Tuning a nanobody against a Rhodanobacter TIGR03067 protein

The target is a TIGR03067 domain-containing protein from Rhodanobacter, and the sequence used here may be just one domain of it: MPHTHDTFAADASARDLAALQGTWEQVDFEENGVANPPDIHGAPGAITVIRGQHFEVRTIEGGLLLEGSFEIDASATPKAITWTDSMGSDAGKPLPAIYTLDGDRFVFIASDEGMPRPQVFRTTQGQTMRSFVRK

The site spans strands and neighbouring loops. It combines hydrophobic target residues, including L66, W83, L95 and F108, with charged ones such as E31, D90, D112 and R130.

The binder is a nanobody, which starts as: QVQLQESGGGLVQAGGSLRLSCAASGSDISLSPMTWYRQAPGKQREWVATMVGSGIKYYASSVEGRFTLSRDNAKNTVYLQMNSLKPEDTAVYYCNLDRFPKSYWGQGTQVTVSS

In silico complex, binder last:
Amino acid sequence: MPHTHDTFAADASARDLAALQGTWEQVDFEENGVANPPDIHGAPGAITVIRGQHFEVRTIEGGLLLEGSFEIDASATPKAITWTDSMGSDAGKPLPAIYTLDGDRFVFIASDEGMPRPQVFRTTQGQTMRSFVRK
Amino acid sequence: QVQLQESGGGLVQAGGSLRLSCAASGSDISLSPMTWYRQAPGKQREWVATMVGSGIKYYASSVEGRFTLSRDNAKNTVYLQMNSLKPEDTAVYYCNLDRFPKSYWGQGTQVTVSS
Repeated sequence: MPHTHDTFAADASARDLAALQGTWEQVDFEENGVANPPDIHGAPGAITVIRGQHFEVRTIEGGLLLEGSFEIDASATPKAITWTDSMGSDAGKPLPAIYTLDGDRFVFIASDEGMPRPQVFRTTQGQTMRSFVRK
Repeated sequence: QVQLQESGGGLVQAGGSLRLSCAASGSDISLSPMTWYRQAPGKQREWVATMVGSGIKYYASSVEGRFTLSRDNAKNTVYLQMNSLKPEDTAVYYCNLDRFPKSYWGQGTQVTVSS
């Protein structure tokens, strides 16, 4: 018989990864300590699609804007996510971040490569925070 | 590190044209969304136009048909051709490179359209 603790205490990262699956709309953006208006990514209604540990950012018409991969550690405090861009001259370089995931809301704040992982959900110089709602 | 430098702004009469440039270093623009924003005095920053890595272009309704994006990958530079300029186009124009989860901005270039 499987251990009940192991079964009920399923890896917090596995639970959050399952909850991250699907389609997200960015609703807020903050960078370098400054909150920005919505639609800062140019294409109106841009959508983030998460499948497995892969992300795609697309227009509402389905056009690919960006893609990459990520890894999470939901046992960290704050919960940690590390983004890896699969495009550009910096492809494969990890970008450290922290996140919250609460039902239909997902928020992360990321630092540049080689910089310390953020500790709080308020940007300083070189950091970007994005907020999403589930579509 | 990624740096963006806008240029090409200036003073022009209504109905005139300007071409803005955004030269990038430290990242390959052909693989990332490149966006123009503008901010007029006392107003919030407004999205103008975006070119994505594939070359697809999107425009705000206020500029569609008058503004055209293009790029020169060899120079790592994106351009905004602005025609039929109106006084309401007066603003500082900013270039943004989006490397999700991060983004990068230039210092801006002033466009002034006199009536």

Residues are numbered sequentially along each chain, without an antibody numbering scheme. All structures and binding effects described here come from computational prediction, not from experiments. Each mutant is built on the best design so far, the baseline, and compared with it.

In the binder's CDR3, D98 hydrogen bonds to target H41 and forms a salt bridge with R130, while P101 rests against target W83, L95, F108 and A110 and bonds to R130 through its backbone. How does the D98S/P101D mutant bind compared with the starting design? It is predicted to bind far more weakly, and no reliable complex emerges. Losing the salt bridge or putting a charge into a hydrophobic patch could each be responsible, and this mutant cannot separate them.

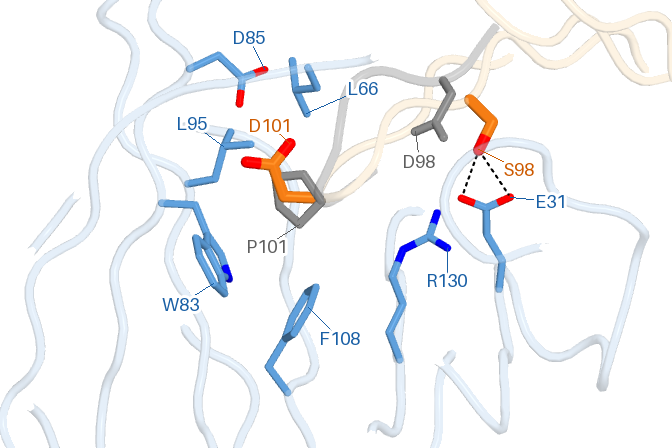
D98S/P101D near target W83, L95, F108 and R130, with old side chains in gray, new ones in orange and target residues in blue. Throughout, dashed lines are the polar contacts of just the one model drawn; only those that persist from model to model count as bonds in the text.

Binder S32, in CDR1, makes no lasting contact with the target. How does S32Y alter the interaction? The predicted interaction is enhanced, and this mutant becomes the baseline. The tyrosine lies against target L66 and M87 and hydrogen bonds to D90, apparently crossing a gap that serine cannot span. Elsewhere, binder R99 gains a salt bridge with target E113.

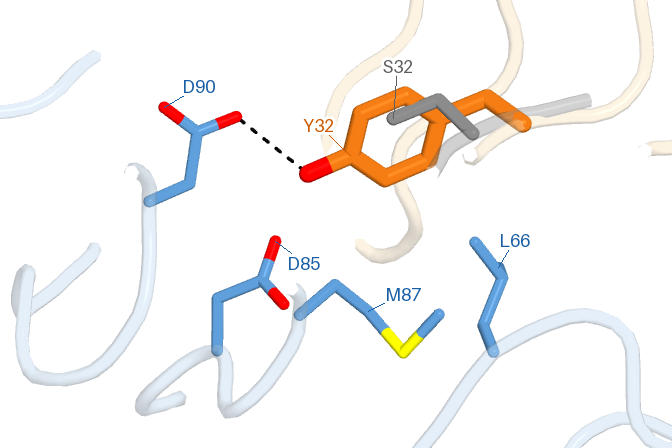
S32Y beside target L66, D85, M87 and D90.

Binder P101 still occupies the hydrophobic patch around target W83. Would P101N make the complex more or less stable? Far less stable, according to the prediction. Asparagine still touches target W83, L95 and F108, but loses A110 and the backbone hydrogen bond to R130. A polar amide probably suits this surface poorly, and the loop may also miss proline's rigidity.

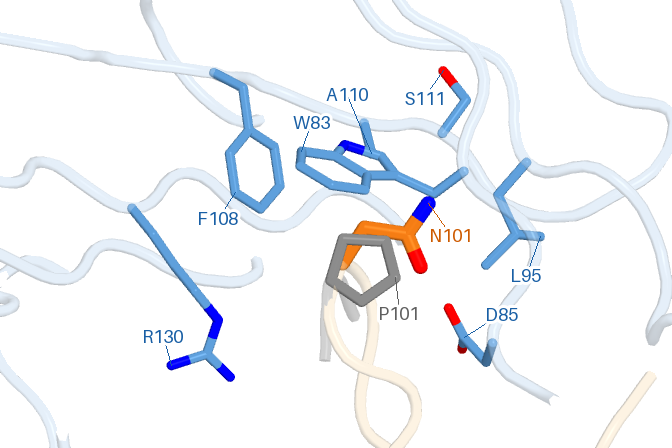
P101N among target W83, L95, F108, A110 and R130.

Next along CDR3, K102 forms a salt bridge with target E31, touches S111 and D112, and hydrogen bonds to T128 and, through its backbone, R130. Is K102G harmful or helpful? It is predicted to be very harmful, leaving the binder without a convincing placement. Removing the side chain presumably sacrifices both the charge pairing and the packing, and glycine may loosen the loop.

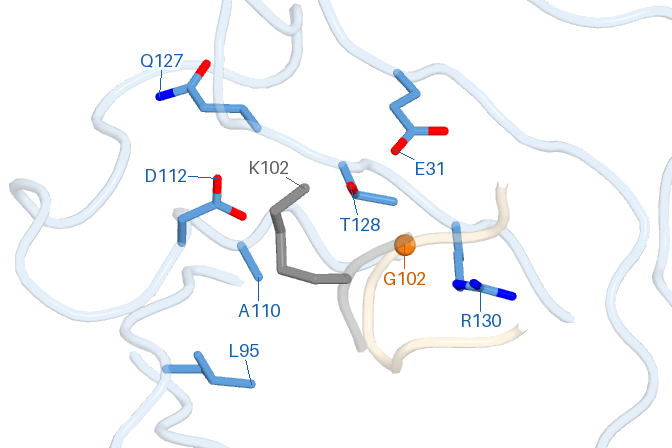
K102G with target E31, D112, T128 and R130.

Binder Y32 now reaches target L66, M87 and D90. Is binding better after Y32A, or not? No, predicted binding is much worse. Alanine has no consistent contact with the target, and the bridge from binder R99 to target E113 disappears. With both serine and alanine falling short, tyrosine's advantage likely comes from its reach and its hydrogen bonding tip.

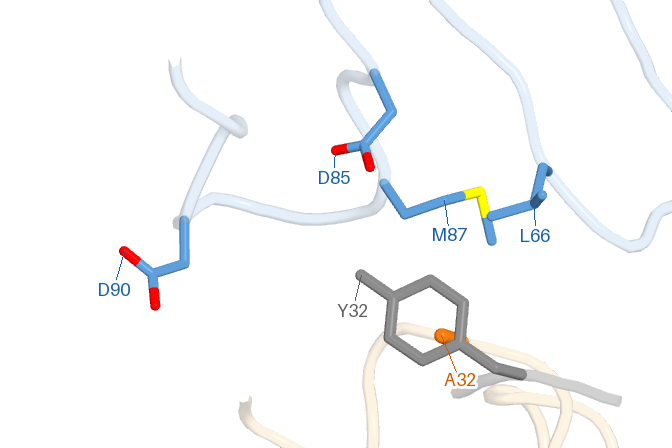
Y32A beside target L66, D85, M87 and D90.

In CDR1, binder P33 sits against target L65 and L66, while D98 in CDR3 engages target H41 and R130. How does P33I/D98E bind compared with the baseline? It is expected to bind more weakly. Isoleucine touches the same leucines, and glutamate keeps the R130 salt bridge but loses the hydrogen bond to H41. The longer acid may fit less well, though neither mutation is tested alone here.

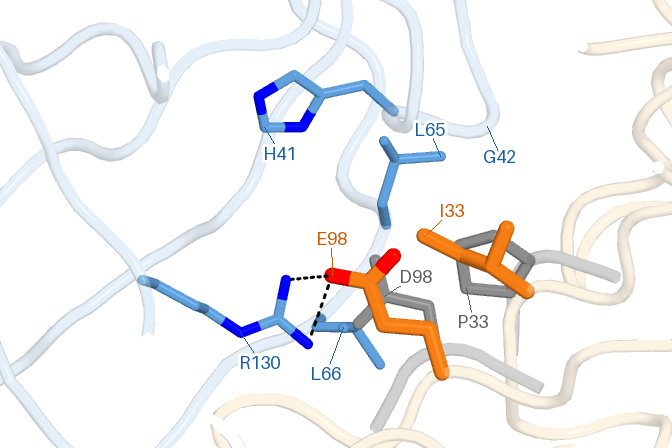
P33I/D98E near target H41, L65, L66 and R130.

Binder G26 lies in CDR1 without any regular partner on the target. What does G26A do to the interaction? It leaves the predicted interaction essentially unaltered, and the baseline keeps glycine. Alanine finds no partner either, which probably explains the indifference.

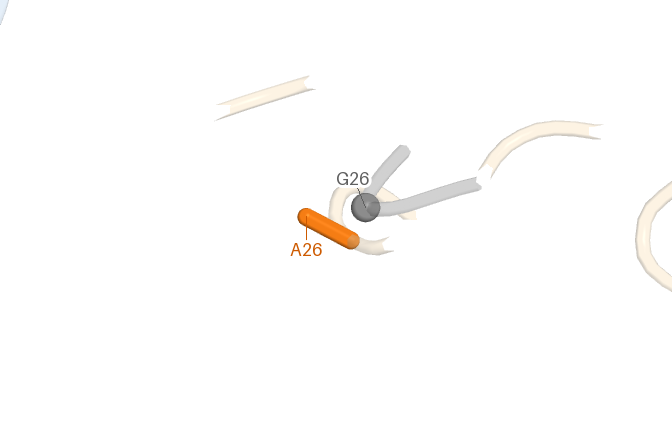
G26A, with no target residue near enough to draw.

Binder F100, in CDR3, nestles among target H41, F55, V57, L66, W83, F108, R130 and F132, and binder K102 pairs with target E31. Would F100G/K102R make the complex more or less stable? More stable in the prediction, so both mutations join S32Y in the baseline.

Glycine gives up the ring's packing and makes a backbone hydrogen bond to target R130. Arginine forms salt bridges with target E31 and D112, hydrogen bonds to T128 and the G126 backbone, and lies along A110, S111 and Q127. Its broad charged head may suit this polar area, and glycine may let the loop settle differently, but the gain can only be assigned to the pair.

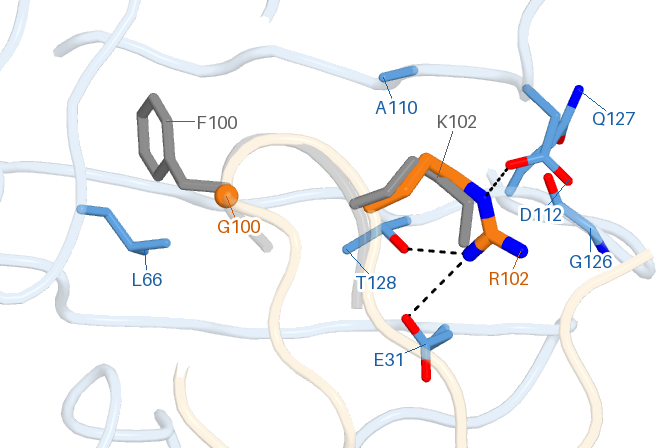
F100G/K102R with target E31, L66, D112, G126 and T128.

Back in CDR1, binder P33 still rests on target L65 and L66. Is P33L harmful or helpful? It is predicted to be helpful and is carried into the baseline. Leucine meets the same target residues, and binder Y32 now touches target D85. Leucine may fit this hydrophobic surface better or help position its neighbour. The earlier isoleucine came with D98E, so it offers no clean comparison.

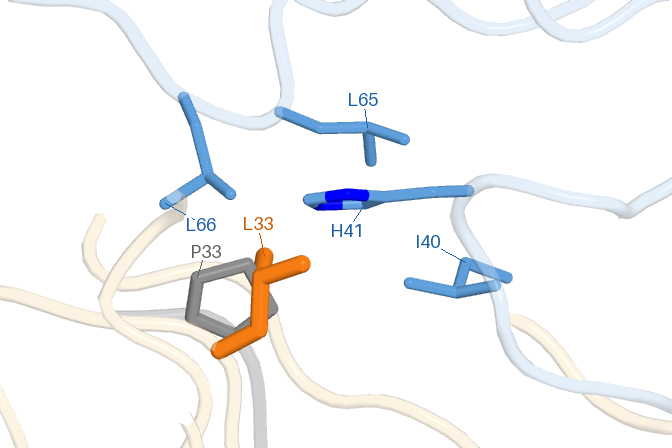
P33L beside target I40, H41, L65 and L66.

Binder D98 retains its bonds to target H41 and R130, but now lies close to another negative charge, target D39. Is binding better after D98K? No, it is computed to be far worse, with no dependable bound arrangement. Although lysine could in principle pair with D39, it would face the positive R130, likely turning an attraction into a repulsion.

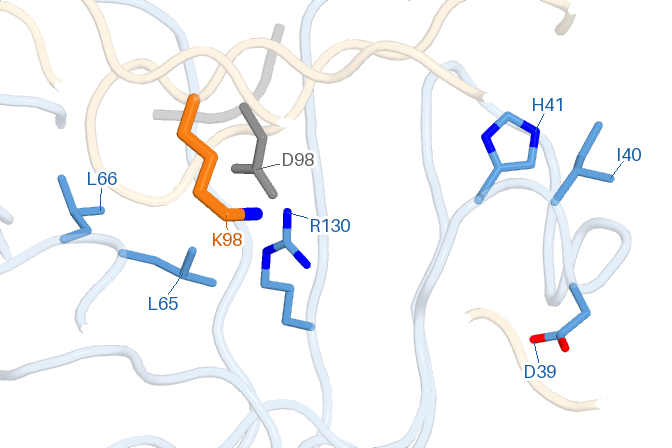
D98K near target D39, H41 and R130.

In the altered CDR3, binder P101 contacts target W83, L95 and F108. How does P101N bind compared with this newer baseline? Far more weakly, the prediction says. Asparagine keeps W83 and L95 but loses F108. The same result in both versions of the loop suggests that a rigid, nonpolar residue matters here.

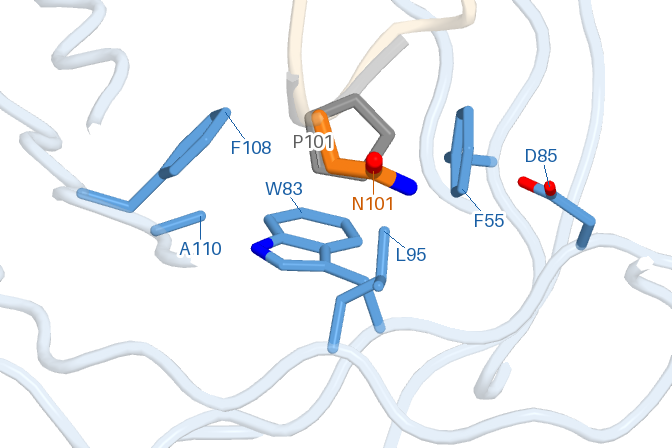
P101N among target F55, W83, L95 and F108.

Binder R102 bridges target E31 and D112 and hydrogen bonds to G126 and T128. How does R102L alter the interaction? The modelled interaction is diminished. Leucine still lies against target L95, A110 and nearby residues, but cannot make arginine's polar bonds. That remaining packing, along with a new salt bridge from binder R99 to target D112, may explain why the loss is milder than for K102G on the earlier baseline.

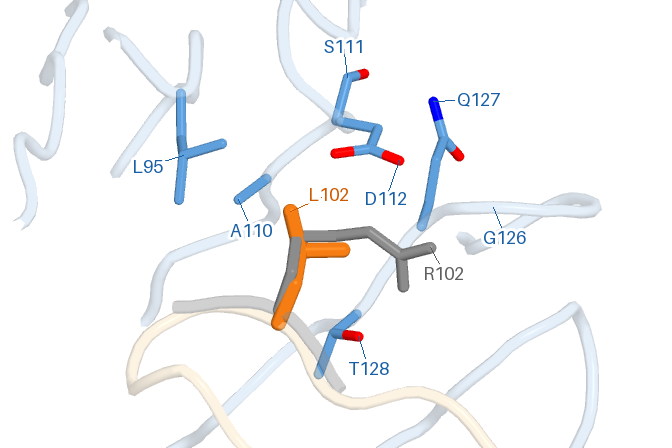
R102L with target L95, A110, D112 and T128.

Binder S103, also in CDR3, hydrogen bonds to target E31 through its side chain, and to E31 and T128 through its backbone. Would S103E make the complex more or less stable? It is predicted to be much less stable, and yields no trustworthy structure. Glutamate probably crowds the spot and sets a negative charge against E31.

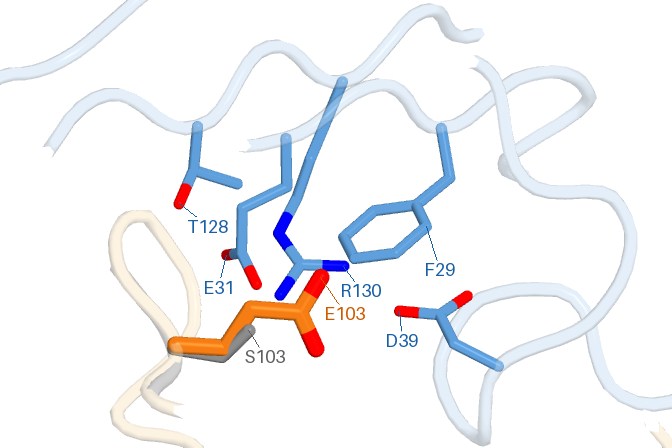
S103E overlaid on the baseline's pose, near target F29, E31, T128 and R130.

Over in CDR2, binder Y58 leans on target T59. Is Y58T harmful or helpful? Neither: the predicted effect is roughly neutral, and the baseline keeps tyrosine. Threonine loses the contact, which suggests that it contributes little.

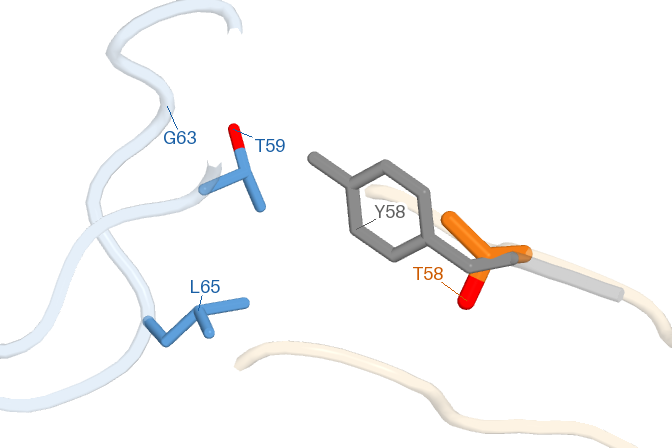
Y58T beside target T59, G63 and L65.

Binder D98 remains paired with target H41 and R130. Is binding better after D98E alone, or not? No, predicted binding is far worse. Glutamate keeps both the hydrogen bond and the salt bridge, so its own contacts do not explain the drop. The extra length may shift other residues, since binder Y32 leaves target D85, binder R99 leaves target L95, and binder G100 loses its bond to target R130.

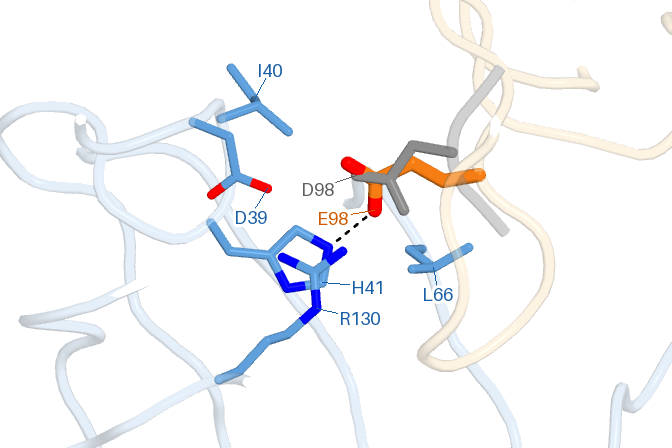
D98E near target D39, H41, L66 and R130.

The best design overall is S32Y/P33L/F100G/K102R. It is predicted to bind far better than the starting nanobody, with moderate confidence in the modelled interface. Its sequence is: QVQLQESGGGLVQAGGSLRLSCAASGSDISLYLMTWYRQAPGKQREWVATMVGSGIKYYASSVEGRFTLSRDNAKNTVYLQMNSLKPEDTAVYYCNLDRGPRSYWGQGTQVTVSS

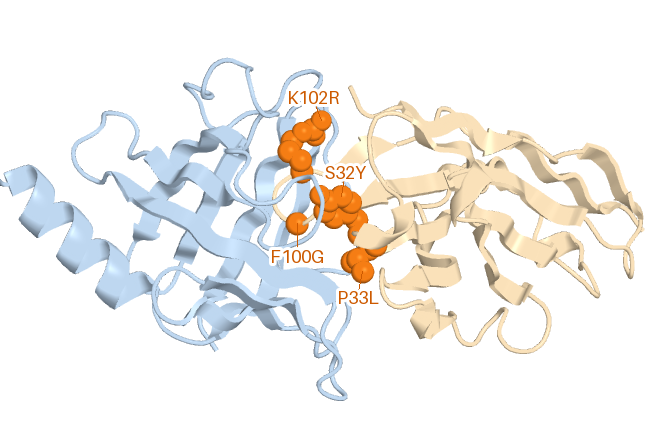
The whole final complex, with the target in pale blue, the binder in pale orange and the side chains changed from the start as orange spheres.

For this target, the predictions favor an interface carried by CDR3 and supported by CDR1. In the binder's CDR3, they prefer a short acid at 98 for target H41 and R130, and proline at 101 on the W83, L95 and F108 patch. Position 102 does best with a long, positive side chain reaching target E31 and D112, ideally arginine accompanied by glycine at 100, and 103 with a small hydrogen bond donor facing target E31. In CDR1, they favor tyrosine at 32, reaching target D85 and D90, and leucine at 33 against target L65 and L66.

The changes to avoid, by the same predictions, are lengthening the acid or reversing its charge at binder position 98, making 101 polar, removing the positive side chain at 102, placing an acid at 103 and shrinking 32. Positions 26 and 58 appear to tolerate the mutations tried there, with no expected gain.